The target is a Sel1 repeat family protein from a Gammaproteobacteria bacterium.

Target sequence: MIFAEERSSTTQFELGQMFRKAEPRSKDFSKAAEWFTHSAEHGYRKAQFKIGVMYARGLGVKCDYVRAYAWLKIAAAQGSHRAIVYLKKLASKMQIDQLSRGHVLARYYYQTYVAAFAT

Starting minibinder sequence: SKKSKDDDDDEFDRRLDDDDDDEPDDPPDNGEEPTEEELENMLNAMADVLSKMKVTSPKEKKRYKKWTRLYKMVARALRRKRRRRGGGGSSSSQ

Computed backbone of the complex, before any changes:
């Protein structure tokens, strides 16, 4: 508990949730995306799903299907069923060059944010 | 031809607002420790959200307790990091 309380990935995820779920005057999707990104970069599957959907919808970030695909792909690779389902819909909206770039970026994200921590 | 996929995606998109996040997991504990500046920014952001909350329903009370606990955890982490900087604990990590 104390060790997990000091680690970045779960704390950053909860900060993303605070800004996403705040009342309208305090809600800030841009800050939510920032904190979810930090958490996703530390390998946290739930955050990878959240930031992926935010890029797909342009919530707090400029809509970017390539980045959305990459984050969702690595969340799916870590077992996120919601990411698997979402990827089907997202891919149907992407052009072939976007899909190609999405695959390349997903490999890079996996090596950088998942494989570096898996052992 | 798969016609219903758009409706399914809209439903899953709306689930971003669900508290339970239907995918329970043990988060990997592989994050870098936050810097002092990051912890300060976290506390300022949390204080802003907490000070503006209306806490009248049971759901709102539960959320406020959860976020207050998180605030205290981050505040404790900041105090510890400042002591390491100012104290004699020079490179003994862990």
């Amino acid at each position: 508990m104390i060790f997990a309380e000091e680690r970045s990935s779960t704390t950053q995820f909860e900060l993303g949730q605070m800004f996403r779920k705040a009342e309208p005057r305090s809600k800030d999707f841009s800050k939510a995306a920032e904190w979810f990104t930090h958490s996703a970069e530390h390998g946290y599957r739930k955050a990878q799903f959240k930031i992926g959907v935010m890029y797909a919808r342009g919530l707090g970030v400029k809509c970017d299907y390539v980045r959305a695909y990459a984050w969702l792909k690595i969340a799916a690779a870590q077992g996120s069923h919601r990411a698997i389902v979402y990827l089907k819909k997202l891919a149907s909206k992407m052009q072939i060059d976007q899909l190609s770039r999405g695959h390349v970026l997903a490999r890079y994200y996996y090596q950088t944010y998942v494989a570096a921590f898996a052992t | 031809s798969k016609k219903s996929k758009d409706d399914d995606d809209d439903e899953f998109d709306r689930r971003l607002d669900d508290d339970d996040d239907d995918e329970p997991d043990d988060p990997p504990d592989n994050g870098e420790e936050p810097t002092e500046e990051e912890l300060e920014n976290m506390l300022n952001a949390m204080a802003d959200v907490l000070s503006k909350m209306k806490v009248t329903s049971p759901k709102e009370k539960k959320r406020y307790k959860k976020w207050t606990r998180l605030y205290k955890m981050v505040a404790r982490a900041l105090r510890r990091k400042r002591r390491r900087r100012g104290g004699g604990g020079s490179s003994s990590s862990q």

All structures and binding outcomes described here are computed by a model, and none has been measured.

## Lys52Tyr

The predicted effect of Lys52Tyr on binding is neutral. Lys52, in the binder's second helix, only grazes target Glu23, Arg25 and Ser26. Tyrosine rests against that arginine and the pose shifts, but the rearranged contacts bring no net gain. The starting design remains the current lead.

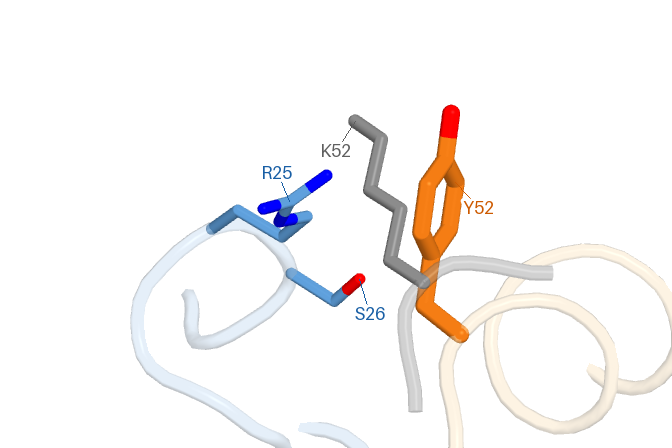
Lys52Tyr beside target Arg25 and Ser26, with the old side chain gray, the new one orange and target residues blue. Throughout, dashed lines are the polar contacts of just the one model drawn; the description keeps to bonds found in a majority of the models.

## Lys5Tyr and Asn30Tyr

The mutant with Lys5Tyr and Asn30Tyr is predicted to be on par with the current lead. Lys5, in the binder's first helix, has no stable partner, while its loop residue Asn30 hydrogen-bonds to the backbone of target His42 and touches target Phe117. The mutant cannot be placed reliably, so what the tyrosines do is unknown. Neither is kept.

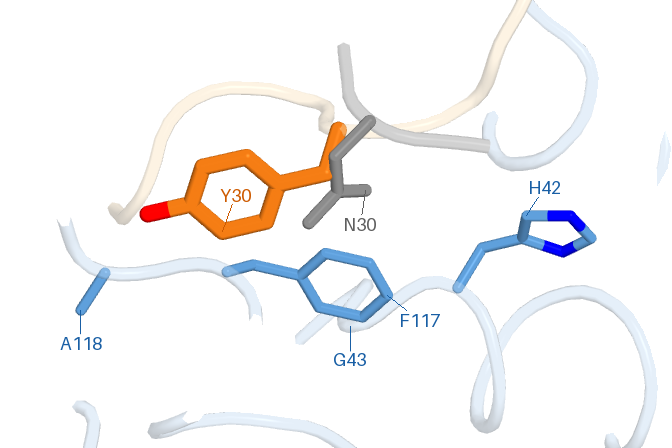
Asn30Tyr with target His42, Gly43, Phe117 and Ala118.

## Met73Gln

Met73Gln is flagged as probably much tighter than the current lead in the model. In the binder's third helix, Met73 lies against target Glu5, whereas glutamine just brushes target Ile2 and Ala4. A polar amide may suit this spot better than a greasy side chain, but the contacts do not explain so large a gain. The change is carried forward.

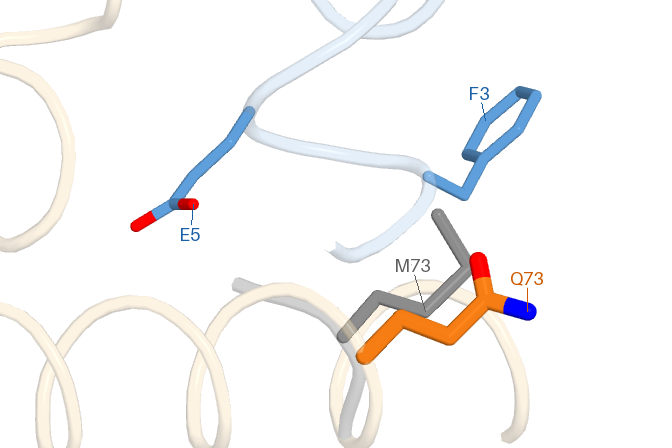
Met73Gln near target Phe3 and Glu5.

## Leu16Val

I'd call Leu16Val neutral for predicted binding. Leu16, in the binder's first helix, touches target Phe49 and Val53, and its backbone hydrogen-bonds to target Lys50. Valine touches target Phe49 and Tyr86, with the backbone bond moving to target Arg82. One hydrophobic arrangement seems to substitute for another, and leucine stays.

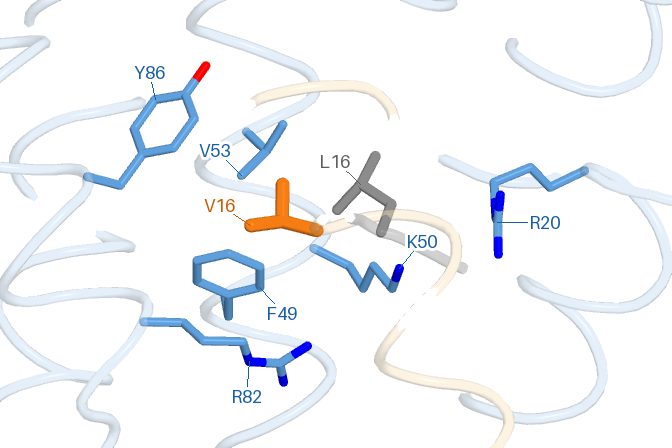
Leu16Val among target Phe49, Lys50, Val53, Arg82 and Tyr86.

## Pro27Asp and Met42Tyr

Evaluated together, Pro27Asp and Met42Tyr give a mutant expected to bind more strongly than the current lead. In the binder's loop, Pro27 hardly reaches target Arg7. Aspartate settles against target Tyr44 and Arg45, pairing with the arginine's charge and hydrogen-bonding to its backbone. In the binder's second helix, Tyr42 covers the same target residues as methionine: Thr11, Gln12, Leu15 and Trp35. This mutant alone cannot divide the credit, and both changes are kept.

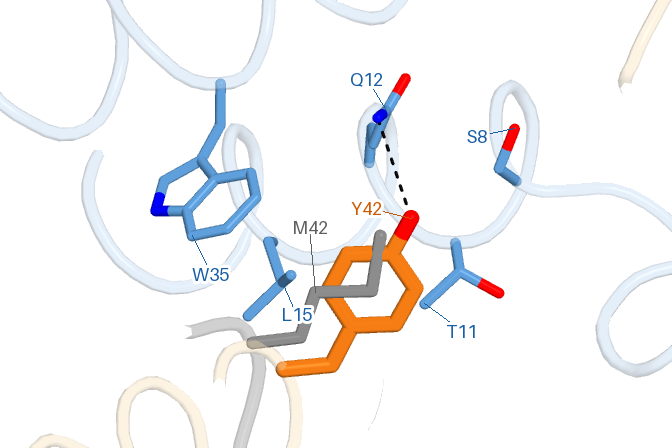
Met42Tyr with target Thr11, Gln12, Leu15 and Trp35.

## Tyr42Met

For Tyr42Met, the computed call is far worse. Methionine still touches target Leu15 and Trp35 but gives up tyrosine's contacts with target Thr11 and Gln12. Because binder Asp27 remains, this reversal isolates the value of tyrosine. Its broad ring and polar tip probably suit a patch that is partly hydrophobic and partly polar. Tyrosine stays.

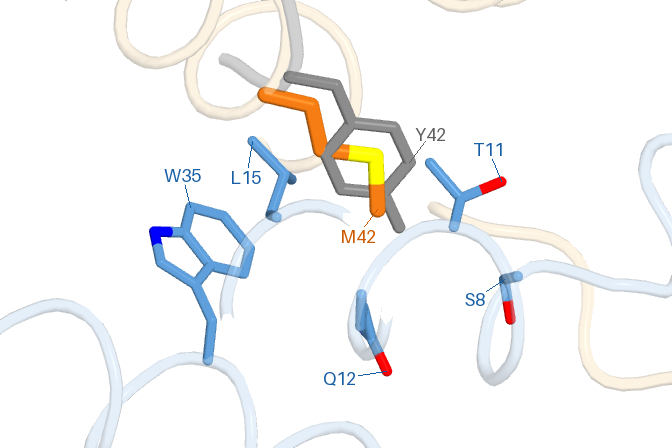
Tyr42Met with target Thr11, Gln12, Leu15 and Trp35.

## Glu32Pro

The modelled effect of Glu32Pro on binding is favorable. Both residues hydrogen-bond to target Ser8 through the binder's loop backbone, and proline adds packing against target His42. Its ring may also steady the loop in a useful shape. The gain comes even though binder Asp27 loses its salt bridge to target Arg45. Proline joins the current lead.

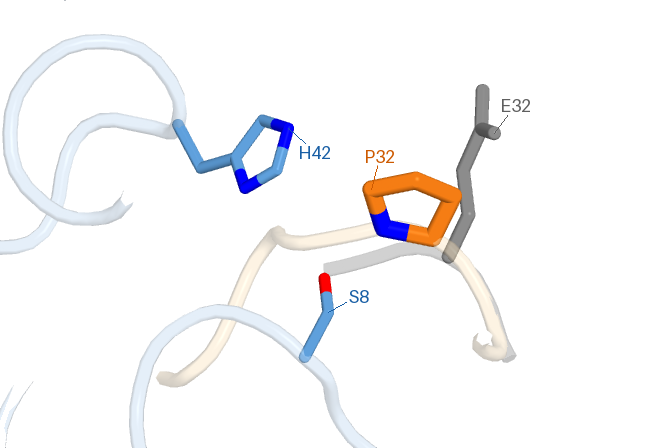
Glu32Pro beside target Ser8 and His42.

## Asp13Met

Asp13Met comes out level with the current lead in predicted affinity. Asp13, in the binder's first helix, forms salt bridges with target Arg57 and Lys89 and touches target Tyr86. Methionine lies against the latter two, while binder Asp17 picks up a salt bridge to the arginine, which may offset the lost charge. The change is not kept.

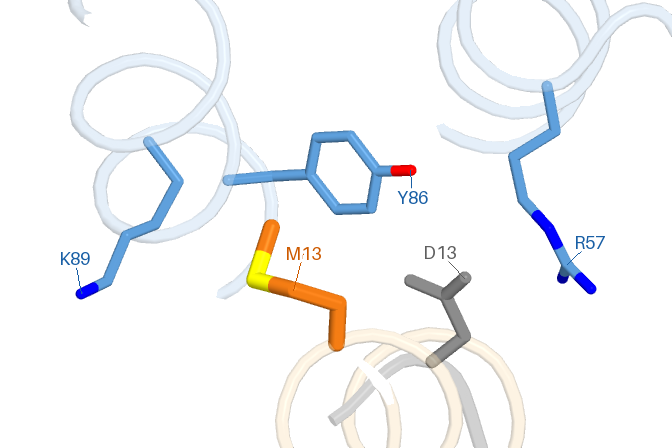
Asp13Met among target Arg57, Tyr86 and Lys89.

## Glu33Ile and Met53Tyr

The prediction flags Glu33Ile with Met53Tyr as probably tighter than the current lead. Both sit in binder loops. Glu33 only skims target Glu6, a like charge, whereas isoleucine packs against target Phe3. Position 53 stays peripheral, with methionine grazing target Glu23 and tyrosine grazing target Lys21 and Ala22. The new hydrophobic contact is a plausible cause, but neither change is tested alone. Both are carried forward.

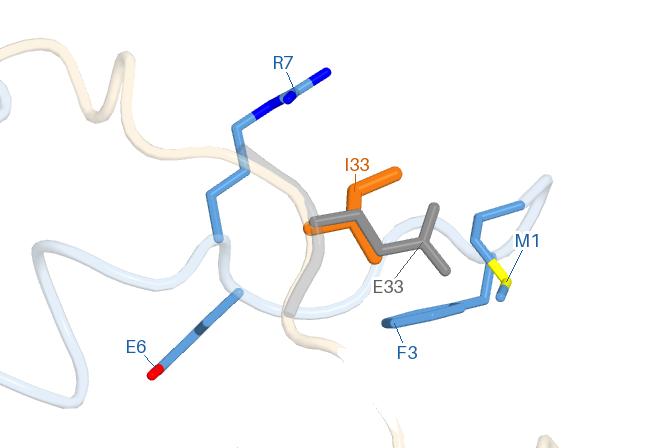
Glu33Ile near target Phe3, Glu6 and Arg7.

## Asp13Met in a new background

I'd call Asp13Met neutral for modelled binding here too. Binder Asp13 now scarcely reaches target Arg57. Methionine again rests on target Tyr86 and Lys89, and binder Asp17 again pairs with the arginine, while binder Leu16 leaves target Phe49. The position appears to tolerate either chemistry, and aspartate stays.

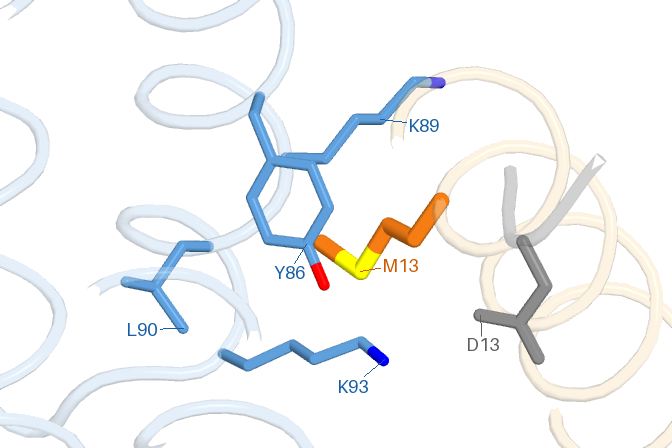
Asp13Met near target Tyr86, Lys89, Leu90 and Lys93, with the old binder laid onto the new pose.

## Asn30Ser and Arg63Ala

On evaluation, the mutant with Asn30Ser and Arg63Ala is predicted to bind much more weakly than the current lead. Serine gives up asparagine's contact with target Phe117, and binder Asp27 cedes its hold on target Tyr44 and Arg45 to binder Asp26, suggesting that the loop slips. In the third helix, alanine removes arginine's like-charge approach to target Lys21, but also its packing there. Either change could be responsible, and both are dropped.

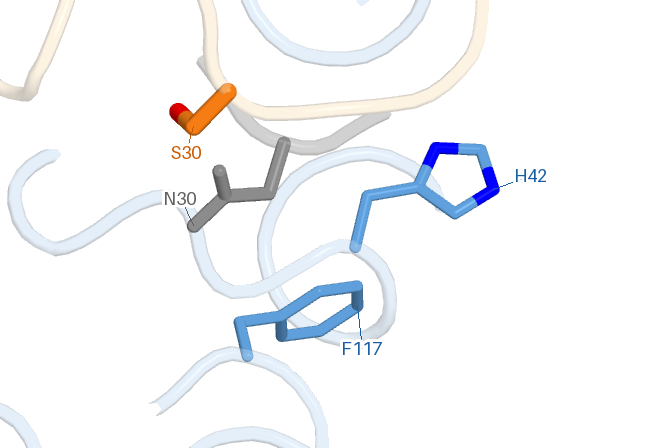
Asn30Ser beside target His42 and Phe117.

## Pro32Leu

The call on Pro32Leu is far worse predicted binding. Leucine still touches target His42, but the backbone hydrogen bonds to target Ser8 vanish. The pose shifts, and binder Asp20 and Glu23 lose their salt bridges to target Arg82. Proline's value therefore seems to lie more in loop shape than in hydrophobic contact alone, and it stays.

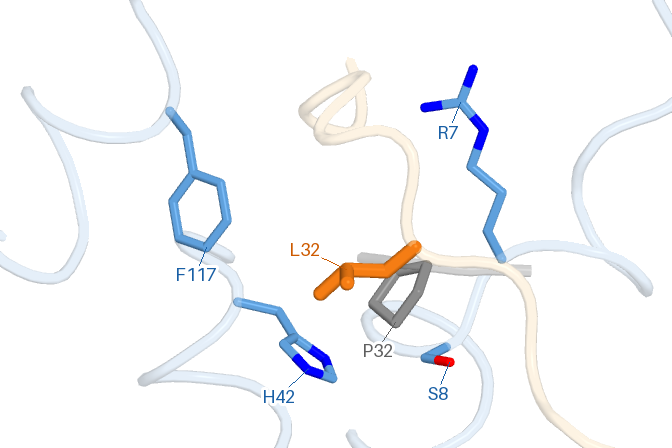
Pro32Leu with target Arg7, Ser8, His42 and Phe117.

## Asp27Pro

The expected effect of Asp27Pro on binding is detrimental. Binder Asp27 lies against target Tyr44 and Arg45 and hydrogen-bonds to the target backbone at Arg45 and Lys46. Proline, whose side chain cannot hydrogen-bond, only brushes the arginine. This reversal indicates that aspartate contributes in its own right, and it is retained.

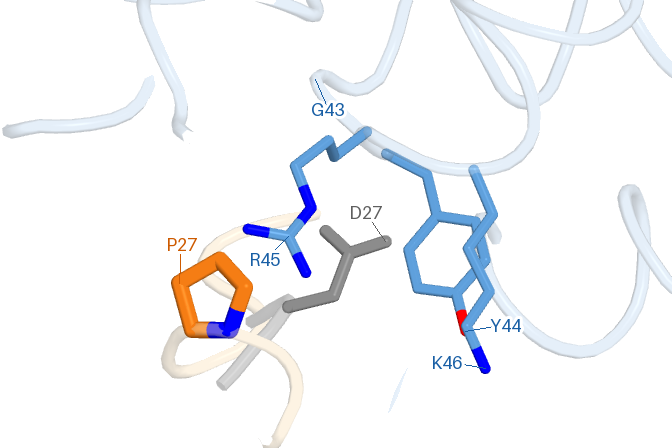
Asp27Pro beside target Gly43, Tyr44, Arg45 and Lys46.

## Asp29Glu

Asp29Glu comes out of the model as likely looser than the current lead. In the binder's loop, Asp29 hydrogen-bonds to the side chains and backbone of target Ser9 and Thr10, near the start of a helix, where exposed backbone amides welcome a carboxylate. Glutamate merely grazes target Arg7, and binder Asp27 also loses its hydrogen bonds. With the charge unchanged, the extra length probably spoils the fit. Aspartate stays.

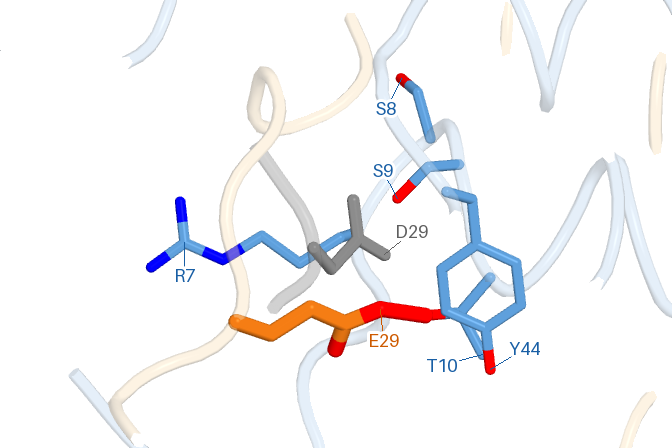
Asp29Glu with target Arg7, Ser8, Ser9 and Thr10.

## Asp9Gln and Gly31Leu

Asp9Gln with Gly31Leu is flagged in the prediction as probably much looser than the current lead. Glutamine removes the first helix's salt bridge to target Lys89. In the loop, leucine trades glycine's backbone hydrogen bond to target Arg7 for packing on target His42 and Tyr44, and binder Asp27 loses its grip on target Tyr44 and Arg45. Added bulk may displace the loop, though the two effects cannot be separated. Neither change is kept.

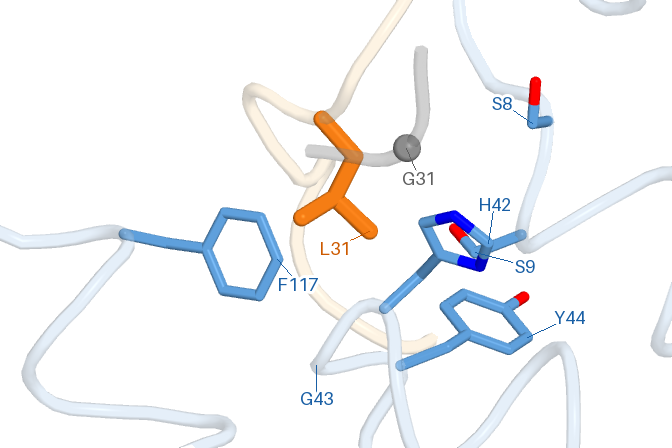
Gly31Leu near target Ser8, His42, Gly43 and Tyr44.

## Pro28Ser

I'd call Pro28Ser a loser for predicted binding. Binder Pro28 makes only glancing contact with target Tyr44, and serine finds no lasting partner. Next door, binder Asp27 loses its packing on that tyrosine and its bond to the backbone of target Arg45. Proline probably helps by positioning its neighbor, and it stays.

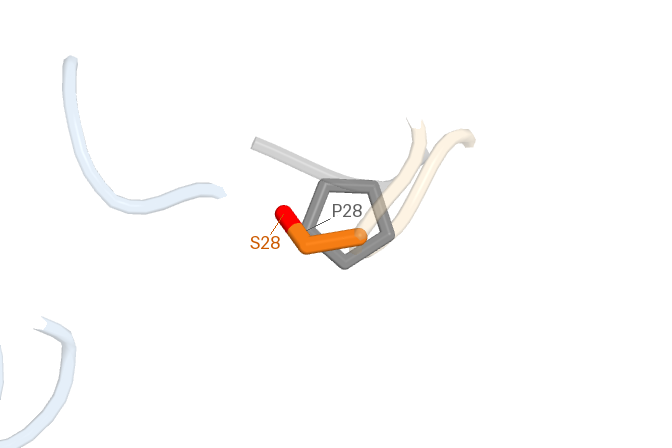
Pro28Ser, with no target residue close enough to be drawn.

## Leu16Trp

Once evaluated, the Leu16Trp mutant is expected to bind about as strongly as the current lead. Leucine touches target Phe49, and tryptophan extends that contact to target Arg82 and Tyr86. Since valine is also neutral, size seems to matter little among the hydrophobic residues tried here. Leucine is retained.

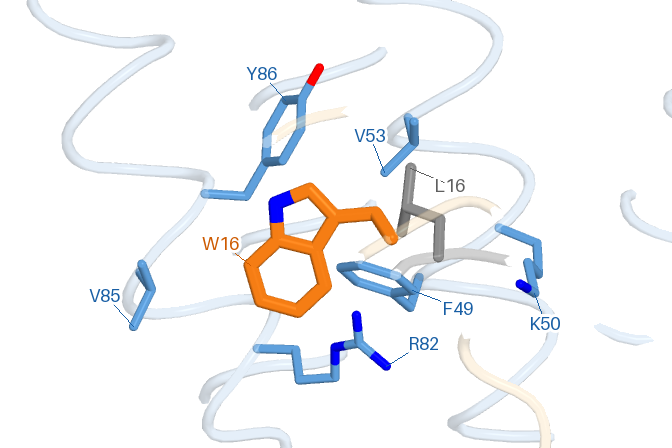
Leu16Trp among target Phe49, Arg82, Val85 and Tyr86.

## Asn30Asp

For Asn30Asp, the modelled call is worse. Aspartate loses asparagine's contact with target Phe117 and finds no steady replacement. Binder Asp27 regains a salt bridge to target Arg45 but loses its hydrogen bonds to the target backbone. Another negative charge may distort this already acidic loop. Asparagine stays.

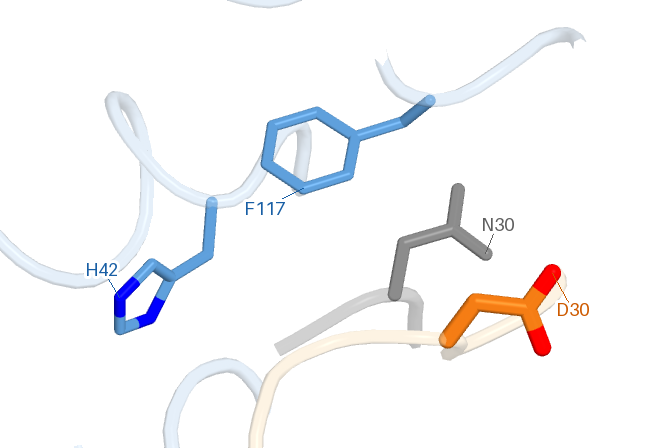
Asn30Asp beside target His42 and Phe117.

## Asp48Trp

The computed effect of Asp48Trp on binding is neutral. In the binder's second helix, Asp48 forms a salt bridge with target Lys31, whereas tryptophan leans on target Phe19 and Ser26. The new packing apparently just balances the lost charge pair, and the change is not kept.

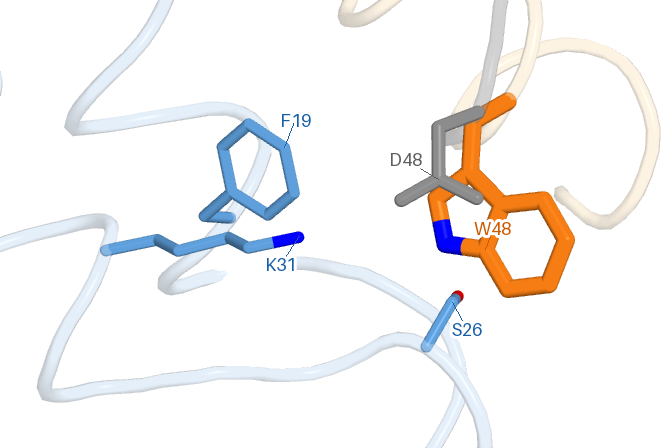
Asp48Trp with target Phe19, Ser26 and Lys31.

## What the predictions favor

The best design carries Pro27Asp, Glu32Pro, Glu33Ile, Met42Tyr, Met53Tyr and Met73Gln. It is predicted to bind far better than the start, with a confidently modelled interface.

Final sequence: SKKSKDDDDDEFDRRLDDDDDDEPDDDPDNGPIPTEEELENYLNAMADVLSKYKVTSPKEKKRYKKWTRLYKQVARALRRKRRRRGGGGSSSSQ

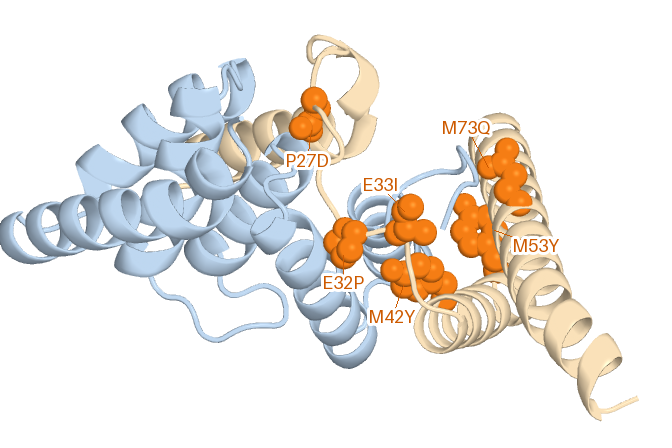
The final complex, with the target pale blue, the binder pale orange and side chains that differ from the start as orange spheres.

The predictions favor a precisely shaped, acidic binder loop. Aspartates at 27 and 29 hydrogen-bond to the target backbone, prolines at 28 and 32 appear to hold the loop's shape, and Asn30 meets target Phe117. Binder Asp20, Glu23 and Asp26, though never varied, pair with the target's basic Arg45, Lys50 and Arg82 patch. Glycine at binder position 31 and a hydrophobic residue at 33 also look useful, on the weaker evidence of paired changes.

In the binder's helices, the predictions strongly prefer tyrosine to methionine at 42, and glutamine to methionine at 73, the latter for unclear reasons. Binder Tyr42, together with the untested Ala45, Met46, Val49 and Trp67, covers the target's hydrophobic face of Leu15, Met18, Phe19 and Trp35. Binder positions 13, 16, 48 and 52 accept larger hydrophobic or aromatic side chains without predicted benefit.

The changes to avoid are mostly those that disturb the loop: returning to proline at 27, lengthening the aspartate at 29, adding negative charge at 30, or giving up the prolines at 28 and 32. Here even a conservative change can cost a nearby residue its hydrogen bonds and weaken predicted binding.